The target was a two-component response regulator from Legionellaceae.

Target sequence: MMDLAADKVDILYLEDDEVDIQSVERVFHKISSLIKIEIAKSGNQALDMLYGRNKENKIHPKLILLDINIPKMNGIEFLKELRDDSSFTDIEVFVLTAAYTSKDKLAFESLNIRGHLIKPLDYGEAIKLFWILQSM

Starting minibinder sequence: MIKKEIVVKLKSGKKVYLERYEKGGLSAKLEGEERLFSIPDNNDKEVFEAFAKAVIEYYLEFGLIDEEDAKKLEKAFEELINN

Computed backbone of the complex, before any changes:
Amino acid sequence: MMDLAADKVDILYLEDDEVDIQSVERVFHKISSLIKIEIAKSGNQALDMLYGRNKENKIHPKLILLDINIPKMNGIEFLKELRDDSSFTDIEVFVLTAAYTSKDKLAFESLNIRGHLIKPLDYGEAIKLFWILQSM
Amino acid sequence: MIKKEIVVKLKSGKKVYLERYEKGGLSAKLEGEERLFSIPDNNDKEVFEAFAKAVIEYYLEFGLIDEEDAKKLEKAFEELINN
Repeated sequence: MMDLAADKVDILYLEDDEVDIQSVERVFHKISSLIKIEIAKSGNQALDMLYGRNKENKIHPKLILLDINIPKMNGIEFLKELRDDSSFTDIEVFVLTAAYTSKDKLAFESLNIRGHLIKPLDYGEAIKLFWILQSM
Repeated sequence: MIKKEIVVKLKSGKKVYLERYEKGGLSAKLEGEERLFSIPDNNDKEVFEAFAKAVIEYYLEFGLIDEEDAKKLEKAFEELINN
């Protein structure tokens, strides 16, 4: 059961590149002006937001969109911590990355991600994510 | 609220209901399936074209339509989007 004090969010996007942030925000908001997206620029910031620590407002997103190449805490480390906490089992995770390797695929599949996407996010992929959000 | 509706009859005899709304948005529903595909509050042609492609790809992937029916749906979506 979600914490009733946590702000409802559709997408938490872990990304530190402002161009990529703006690109994703534009694509989703063109699909629906009502999609609520929060940005975390590091794995540590994302965890602080999920737990409501270090002056972050506590949030509970439906979906996490994860760039594995964020600073300070890489995406694999973040994902491991997320999956160690049963209170976040309802959160769907998609990896969004510029480049894909078979090594990356194996690492992420063991951590129960729902899918892997290649940058830039296009409308077709964003629509499919939006449909997942609607079903939640 | 509906601006336009197109009903496409598949070879199976099942119908696909395609709707475009006055406030913006599209929807697609295949008879006999629980899933309604939709996007709200949008009048962007490029987004609508991506929606149509995604719906058709889904129906093809899950064996709900064949390529002949997919072409029928493509034409119906084009009519719905452009008119």

All structures and binding effects described here were computed, not measured.

The first variant swapped binder Asp44 to Glu, and predicted binding was essentially unchanged. From its place in a loop, Asp44 formed a salt bridge with target Lys30. The longer Glu kept that bridge and also packed against the lysine, so either acid seemed able to serve here. The starting design remained the baseline.

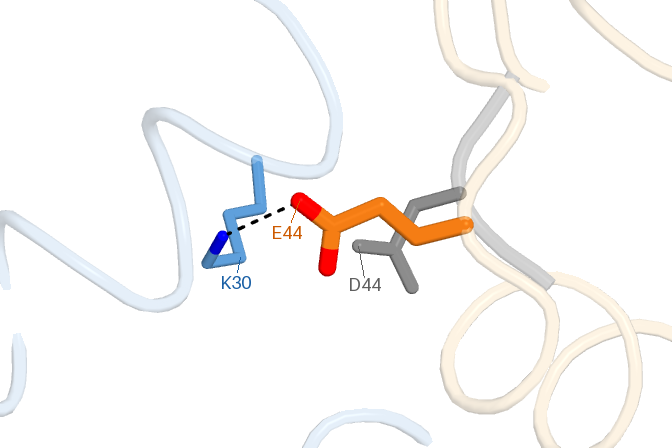
Binder Asp44 to Glu beside target Lys30, with the old side chain in gray, the new one in orange and the target in blue. The close-ups each come from a single predicted structure, whose polar contacts are dashed; the description keeps to bonds found in a majority of the models.

Swapping Pro40 to Lys, in the binder's fourth strand, was predicted to hurt binding. The proline had rested against target Ser32 and Phe130, whereas the lysine found no lasting partner, and neighboring binder Ile39 lost its own contact with Phe130. A compact ring probably suited this partly aromatic surface better than a long, charged chain. Pro40 stayed.

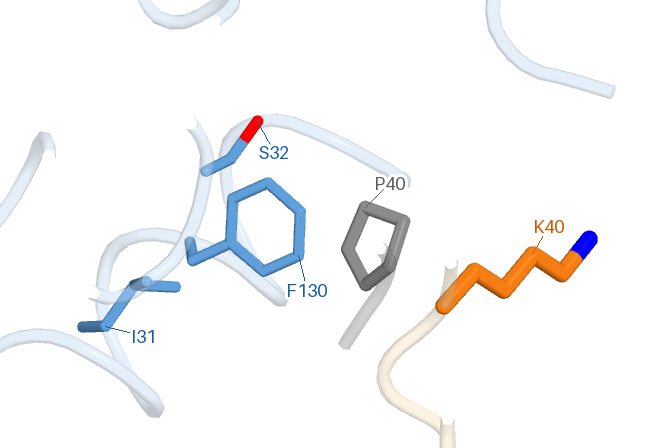
Binder Pro40 to Lys, with target Ile31, Ser32 and Phe130.

With Phe37 to Tyr, on the same strand, the design was predicted to bind better. Both rings lay against target Trp131, and the difference appeared elsewhere: Tyr58, in the binder's first helix, now packed against target Lys128 and Trp131. The added hydroxyl may have adjusted how strand and helix sat around the tryptophan. This variant became the baseline.

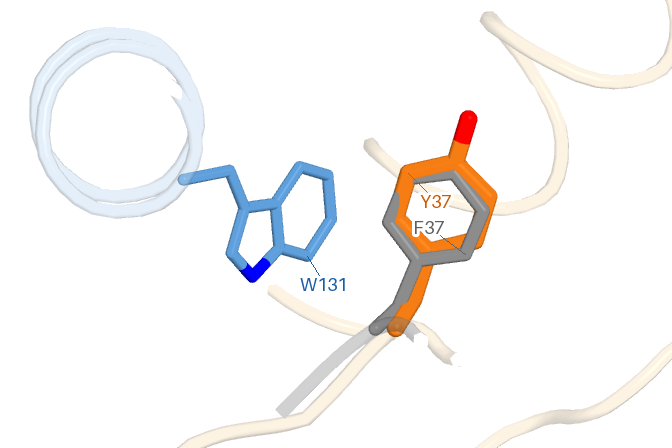
Binder Phe37 to Tyr, with target Trp131.

Computed binding went down when binder Tyr58 was changed to Asp. The tyrosine had covered part of target Lys128 and Trp131, but the short aspartate hardly reached either. Although an acid near a lysine can look attractive, no salt bridge appeared, and the ring's broad surface was probably the more useful feature. The swap was dropped.

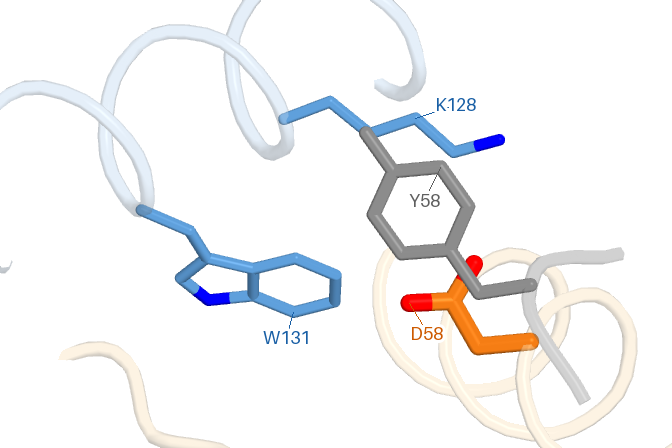
Binder Tyr58 to Asp, with target Lys128 and Trp131.

Ser38 to Gly, in the binder's fourth strand, sharply reduced predicted binding. Serine had made a backbone hydrogen bond to target Trp131, while glycine only grazed target Phe130. That bond passed to binder Tyr37, which gave up its packing on Trp131 as binder Leu36 came against the tryptophan. Binder Ile39 also left target Ile127, and binder Tyr58 left target Lys128. The pattern suggested that flexible glycine let the strand slip along the target. Ser38 was retained.

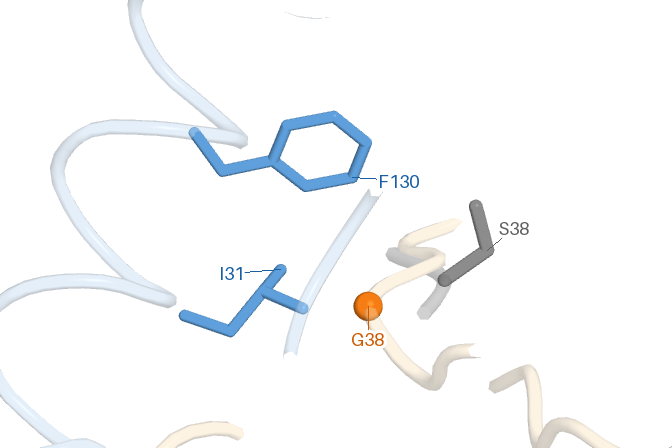
Binder Ser38 to Gly, with the old binder overlaid on the new pose and target Ile31 and Phe130 drawn.

In the binder's first helix, Ala50 to Thr was computed to be highly unfavorable. The alanine's methyl group had sat against target Tyr123, and with threonine the binder could no longer be placed reliably on the target. That left no new contacts to interpret, but a larger, branched side chain may have crowded a tight spot. The baseline kept Ala50.

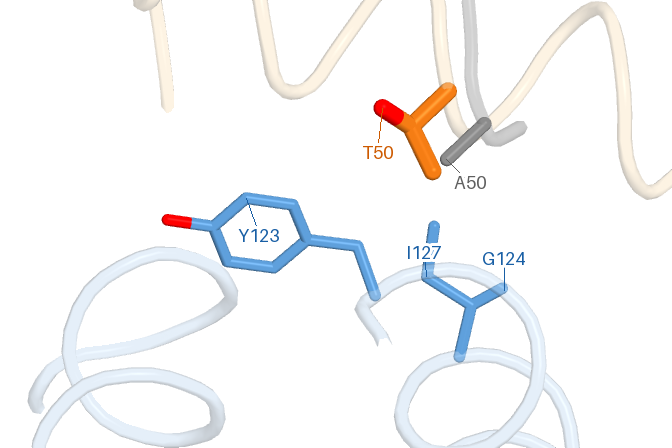
Binder Ala50 to Thr, with target Tyr123, Gly124 and Ile127.

The variant carrying binder Ser38 to Ile was predicted to bind worse. Isoleucine, which generally suits strands, preserved the backbone hydrogen bond to target Trp131, and binder Asp44 even gained packing against target Lys30. These contacts did not explain the decline, and the swap was not kept.

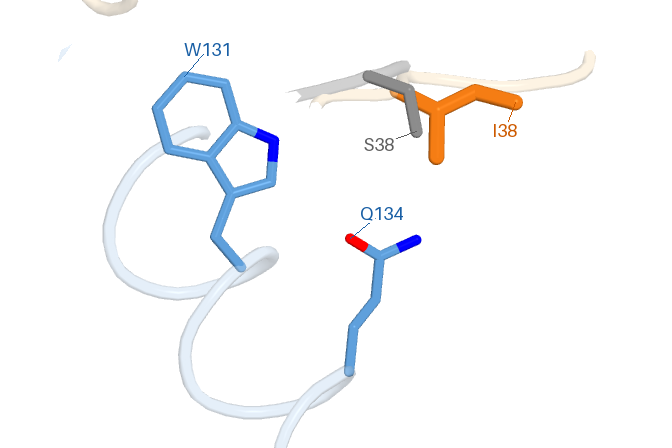
Binder Ser38 to Ile, with target Trp131 and Gln134.

Changing Phe51 to Val, in the binder's first helix, sent computed binding far down. The phenylalanine had pressed against target Trp131, while the valine variant yielded no trustworthy bound arrangement. Valine was probably too short to fill the space beside the tryptophan, and its branching close to the backbone is also a poor match for a helix. Phe51 stayed.

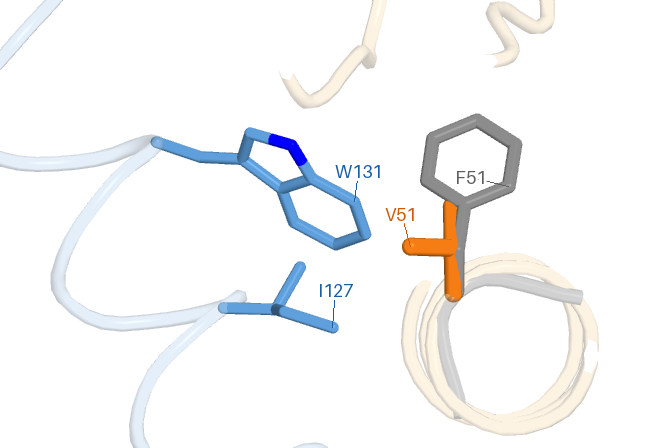
Binder Phe51 to Val, with target Ile127 and Trp131.

Binder Tyr58 to Trp left predicted binding about the same. Like the tyrosine, the new ring lay against target Lys128 and Trp131, and it also reached target Ile132. Taken with the aspartate result, this suggested that an aromatic face was useful at this helix position, but that extra reach added little. The baseline kept Tyr58.

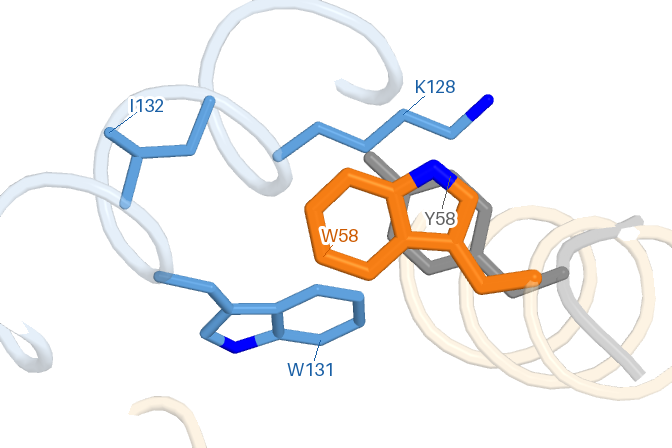
Binder Tyr58 to Trp, with target Lys128, Trp131 and Ile132.

Swapping binder Tyr37 to Asp was expected to hurt binding greatly. The aspartate still contacted target Trp131 from the strand, but binder Tyr58 lost its packing against target Lys128 and Trp131, the same contacts that had arrived with Tyr37. Position 37 therefore seemed to matter partly by supporting the helix residue, a role that a small, charged side chain was unlikely to fill. Tyr37 was retained.

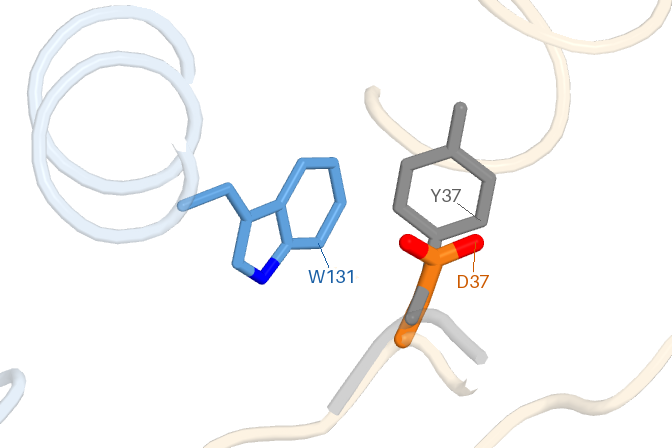
Binder Tyr37 to Asp, with target Trp131.

Predicted binding improved with Asn42 to Val, in the binder loop between strand and helix. Asparagine had hydrogen-bonded to the backbone of target Lys30, whereas valine only brushed target Lys30 and Ile31. Elsewhere, binder Arg35 gained a hydrogen bond to the backbone of target Trp131. Giving up the loop's polar contact may have let the binder settle more favorably, though the local contacts alone did not account for the gain. Val42 joined Tyr37 in the baseline.

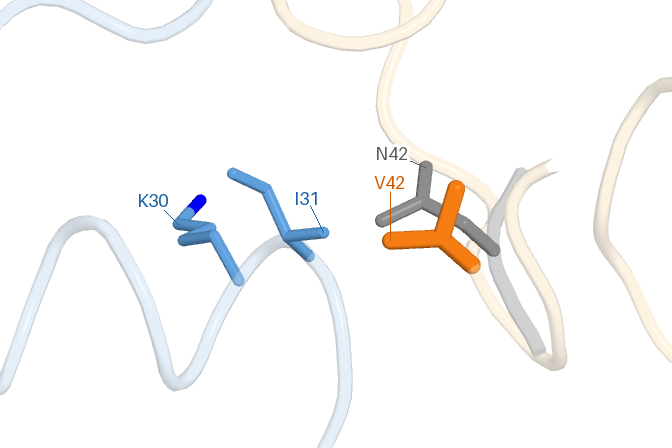
Binder Asn42 to Val, with target Lys30 and Ile31.

Arg35 to Lys, in the binder loop leading into the fourth strand, made no clear difference to computed binding. The arginine's hydrogen bond to the backbone of target Trp131 disappeared, leaving lysine in only glancing contact with that residue. The bond thus appeared dispensable, and was unlikely to be the main reason for the gain with Val42. Arg35 stayed.

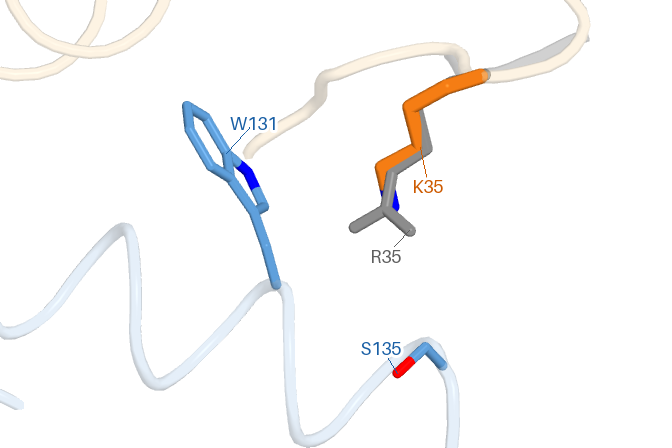
Binder Arg35 to Lys, with target Trp131 and Ser135.

With binder Val42 to Leu, the design was predicted to bind much worse. Leucine packed against target Lys30 and Ile31, which valine had only skimmed, but binder Ile39 lost its contact with target Phe130. The longer hydrophobic side chain may have gained its local packing at the cost of displacing the adjoining strand. The baseline kept Val42.

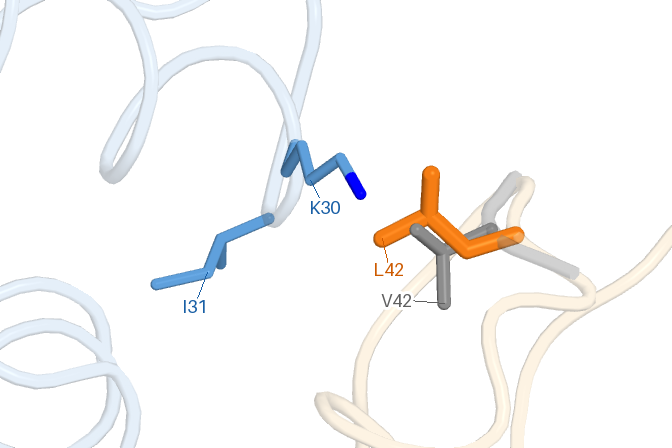
Binder Val42 to Leu, with target Lys30 and Ile31.

Binder Ala50 to Leu greatly reduced predicted binding. Alanine had fitted against target Tyr123, but leucine, like threonine before it, left the binder's position on the target uncertain. Since leucine is comfortable in helices and is nonpolar, excess bulk was a likelier shared explanation than helix strain or polarity. The swap was discarded.

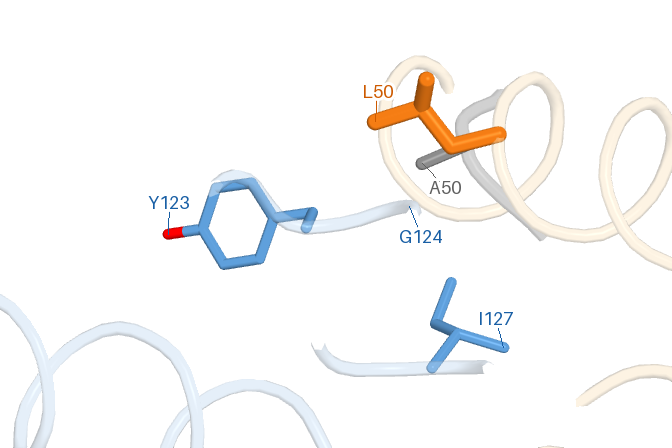
Binder Ala50 to Leu, with target Tyr123, Gly124 and Ile127.

Binder Phe51 to Val, this time on the baseline containing Val42, was again computed to be strongly unfavorable. Here the phenylalanine had contacted target Ile127 as well as Trp131, and without it no dependable model of the complex emerged. The same result in both backgrounds supported the idea that this ring was a hydrophobic anchor, and it remained in place.

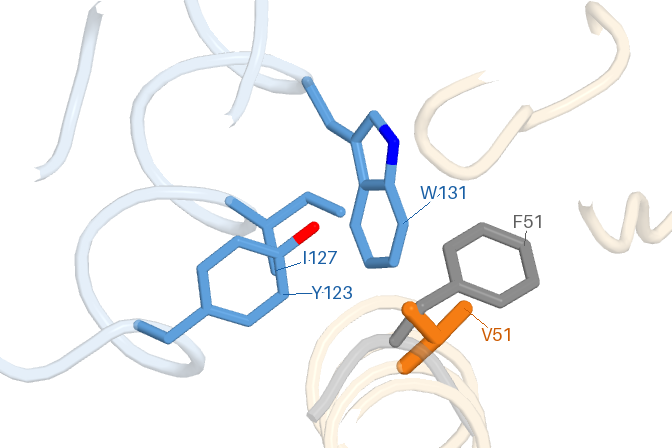
Binder Phe51 to Val, with target Tyr123, Ile127 and Trp131.

Computed binding went up when binder Ala50 was swapped to Gly. Alanine's packing against target Tyr123 gave way to faint contact with target Tyr123, Gly124 and Ile127. Around it, binder Glu46 gained a salt bridge with target Lys30, binder Val47 met target Ile31, and binder Lys53 formed a salt bridge with target Asp122. In exchange, binder Arg35 lost its hydrogen bond to the backbone of target Trp131, and binder Phe51 no longer packed against target Ile127.

Glycine usually destabilizes a helix, but removing the methyl group may have let this one sit closer to the target. A shortage of room would also fit the threonine and leucine results. Gly50 was carried into the baseline with Tyr37 and Val42.

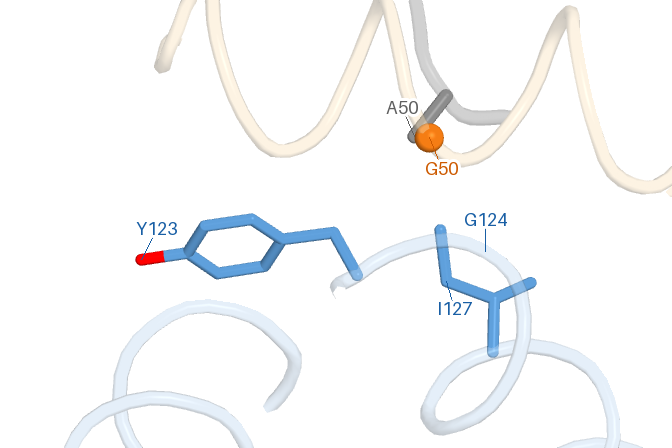
Binder Ala50 to Gly, with target Tyr123, Gly124 and Ile127.

Ile39 to Val, in the binder's fourth strand, was expected to hurt binding. Isoleucine had rested on target Ile127, and valine kept that contact while adding target Phe130. The smaller side chain may have filled the hydrophobic space less completely, but the contacts themselves offered no clear reason for the drop. Ile39 was retained.

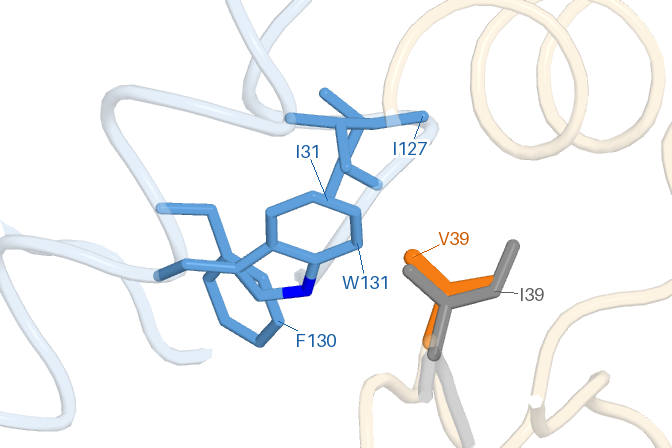
Binder Ile39 to Val, with target Ile31, Ile127, Phe130 and Trp131.

Swapping binder Phe51 to Trp reduced predicted binding. Old and new rings both lay against target Trp131, so no lost partner explained the result. Together with the valine variants, it suggested a space sized for phenylalanine, which valine underfilled and the bulkier tryptophan fitted awkwardly. The baseline kept Phe51.

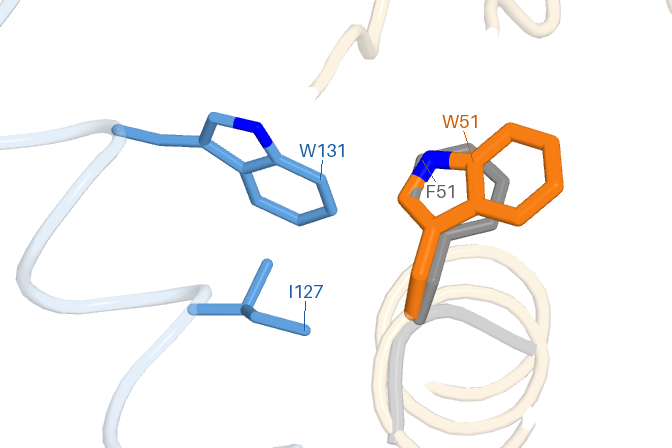
Binder Phe51 to Trp, with target Ile127 and Trp131.

The best design overall combined Phe37 to Tyr, Asn42 to Val and Ala50 to Gly, and it was predicted to bind far better than the starting minibinder.

Final minibinder sequence: MIKKEIVVKLKSGKKVYLERYEKGGLSAKLEGEERLYSIPDVNDKEVFEGFAKAVIEYYLEFGLIDEEDAKKLEKAFEELINN

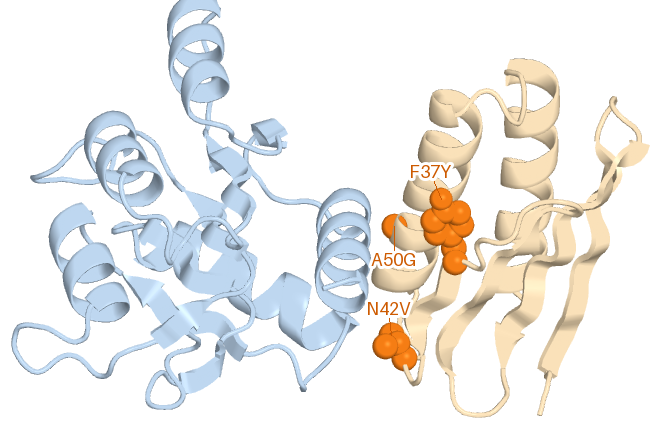
The whole final complex, with the target in pale blue, the binder in pale orange and the side chains that differ from the start as orange spheres.

Above all, the predictions favored a binder that surrounded target Trp131 with both a strand and a helix. The binder's strand supplied Tyr37 and the backbone hydrogen bond of Ser38, while its helix supplied Phe51, Ala54, Val55 and Tyr58. Among the residues tried, the preferred ones were tyrosine at 37, serine at 38, phenylalanine at 51 and either tyrosine or tryptophan at 58. Binder Ile39 and Pro40 extended this nonpolar surface onto target Ile127 and Phe130, respectively.

Beyond that cluster, the predictions favored glycine at binder position 50, facing target Tyr123, and a compact valine at binder position 42. Binder Val47 lay against target Lys30, Ile31 and Tyr123. Salt bridges completed the modelled interface, joining binder Asp44 and Glu46 to target Lys30, binder Lys53 to target Asp122, and binder Glu57 to target Lys128, although Glu57 also sat near the like charge of target Glu125. Of these charged positions only 44 was varied, and either acid served.

The binder changes that the predictions disfavored were aspartate in place of the rings at 37 or 58, glycine or isoleucine at 38, valine at 39, lysine at 40, leucine at 42, side chains larger than alanine at 50, and valine or tryptophan at 51. Computed binding was best with well-fitted aromatic rings around target Trp131 and little bulk where the binder's helix and loop approached the target's helices.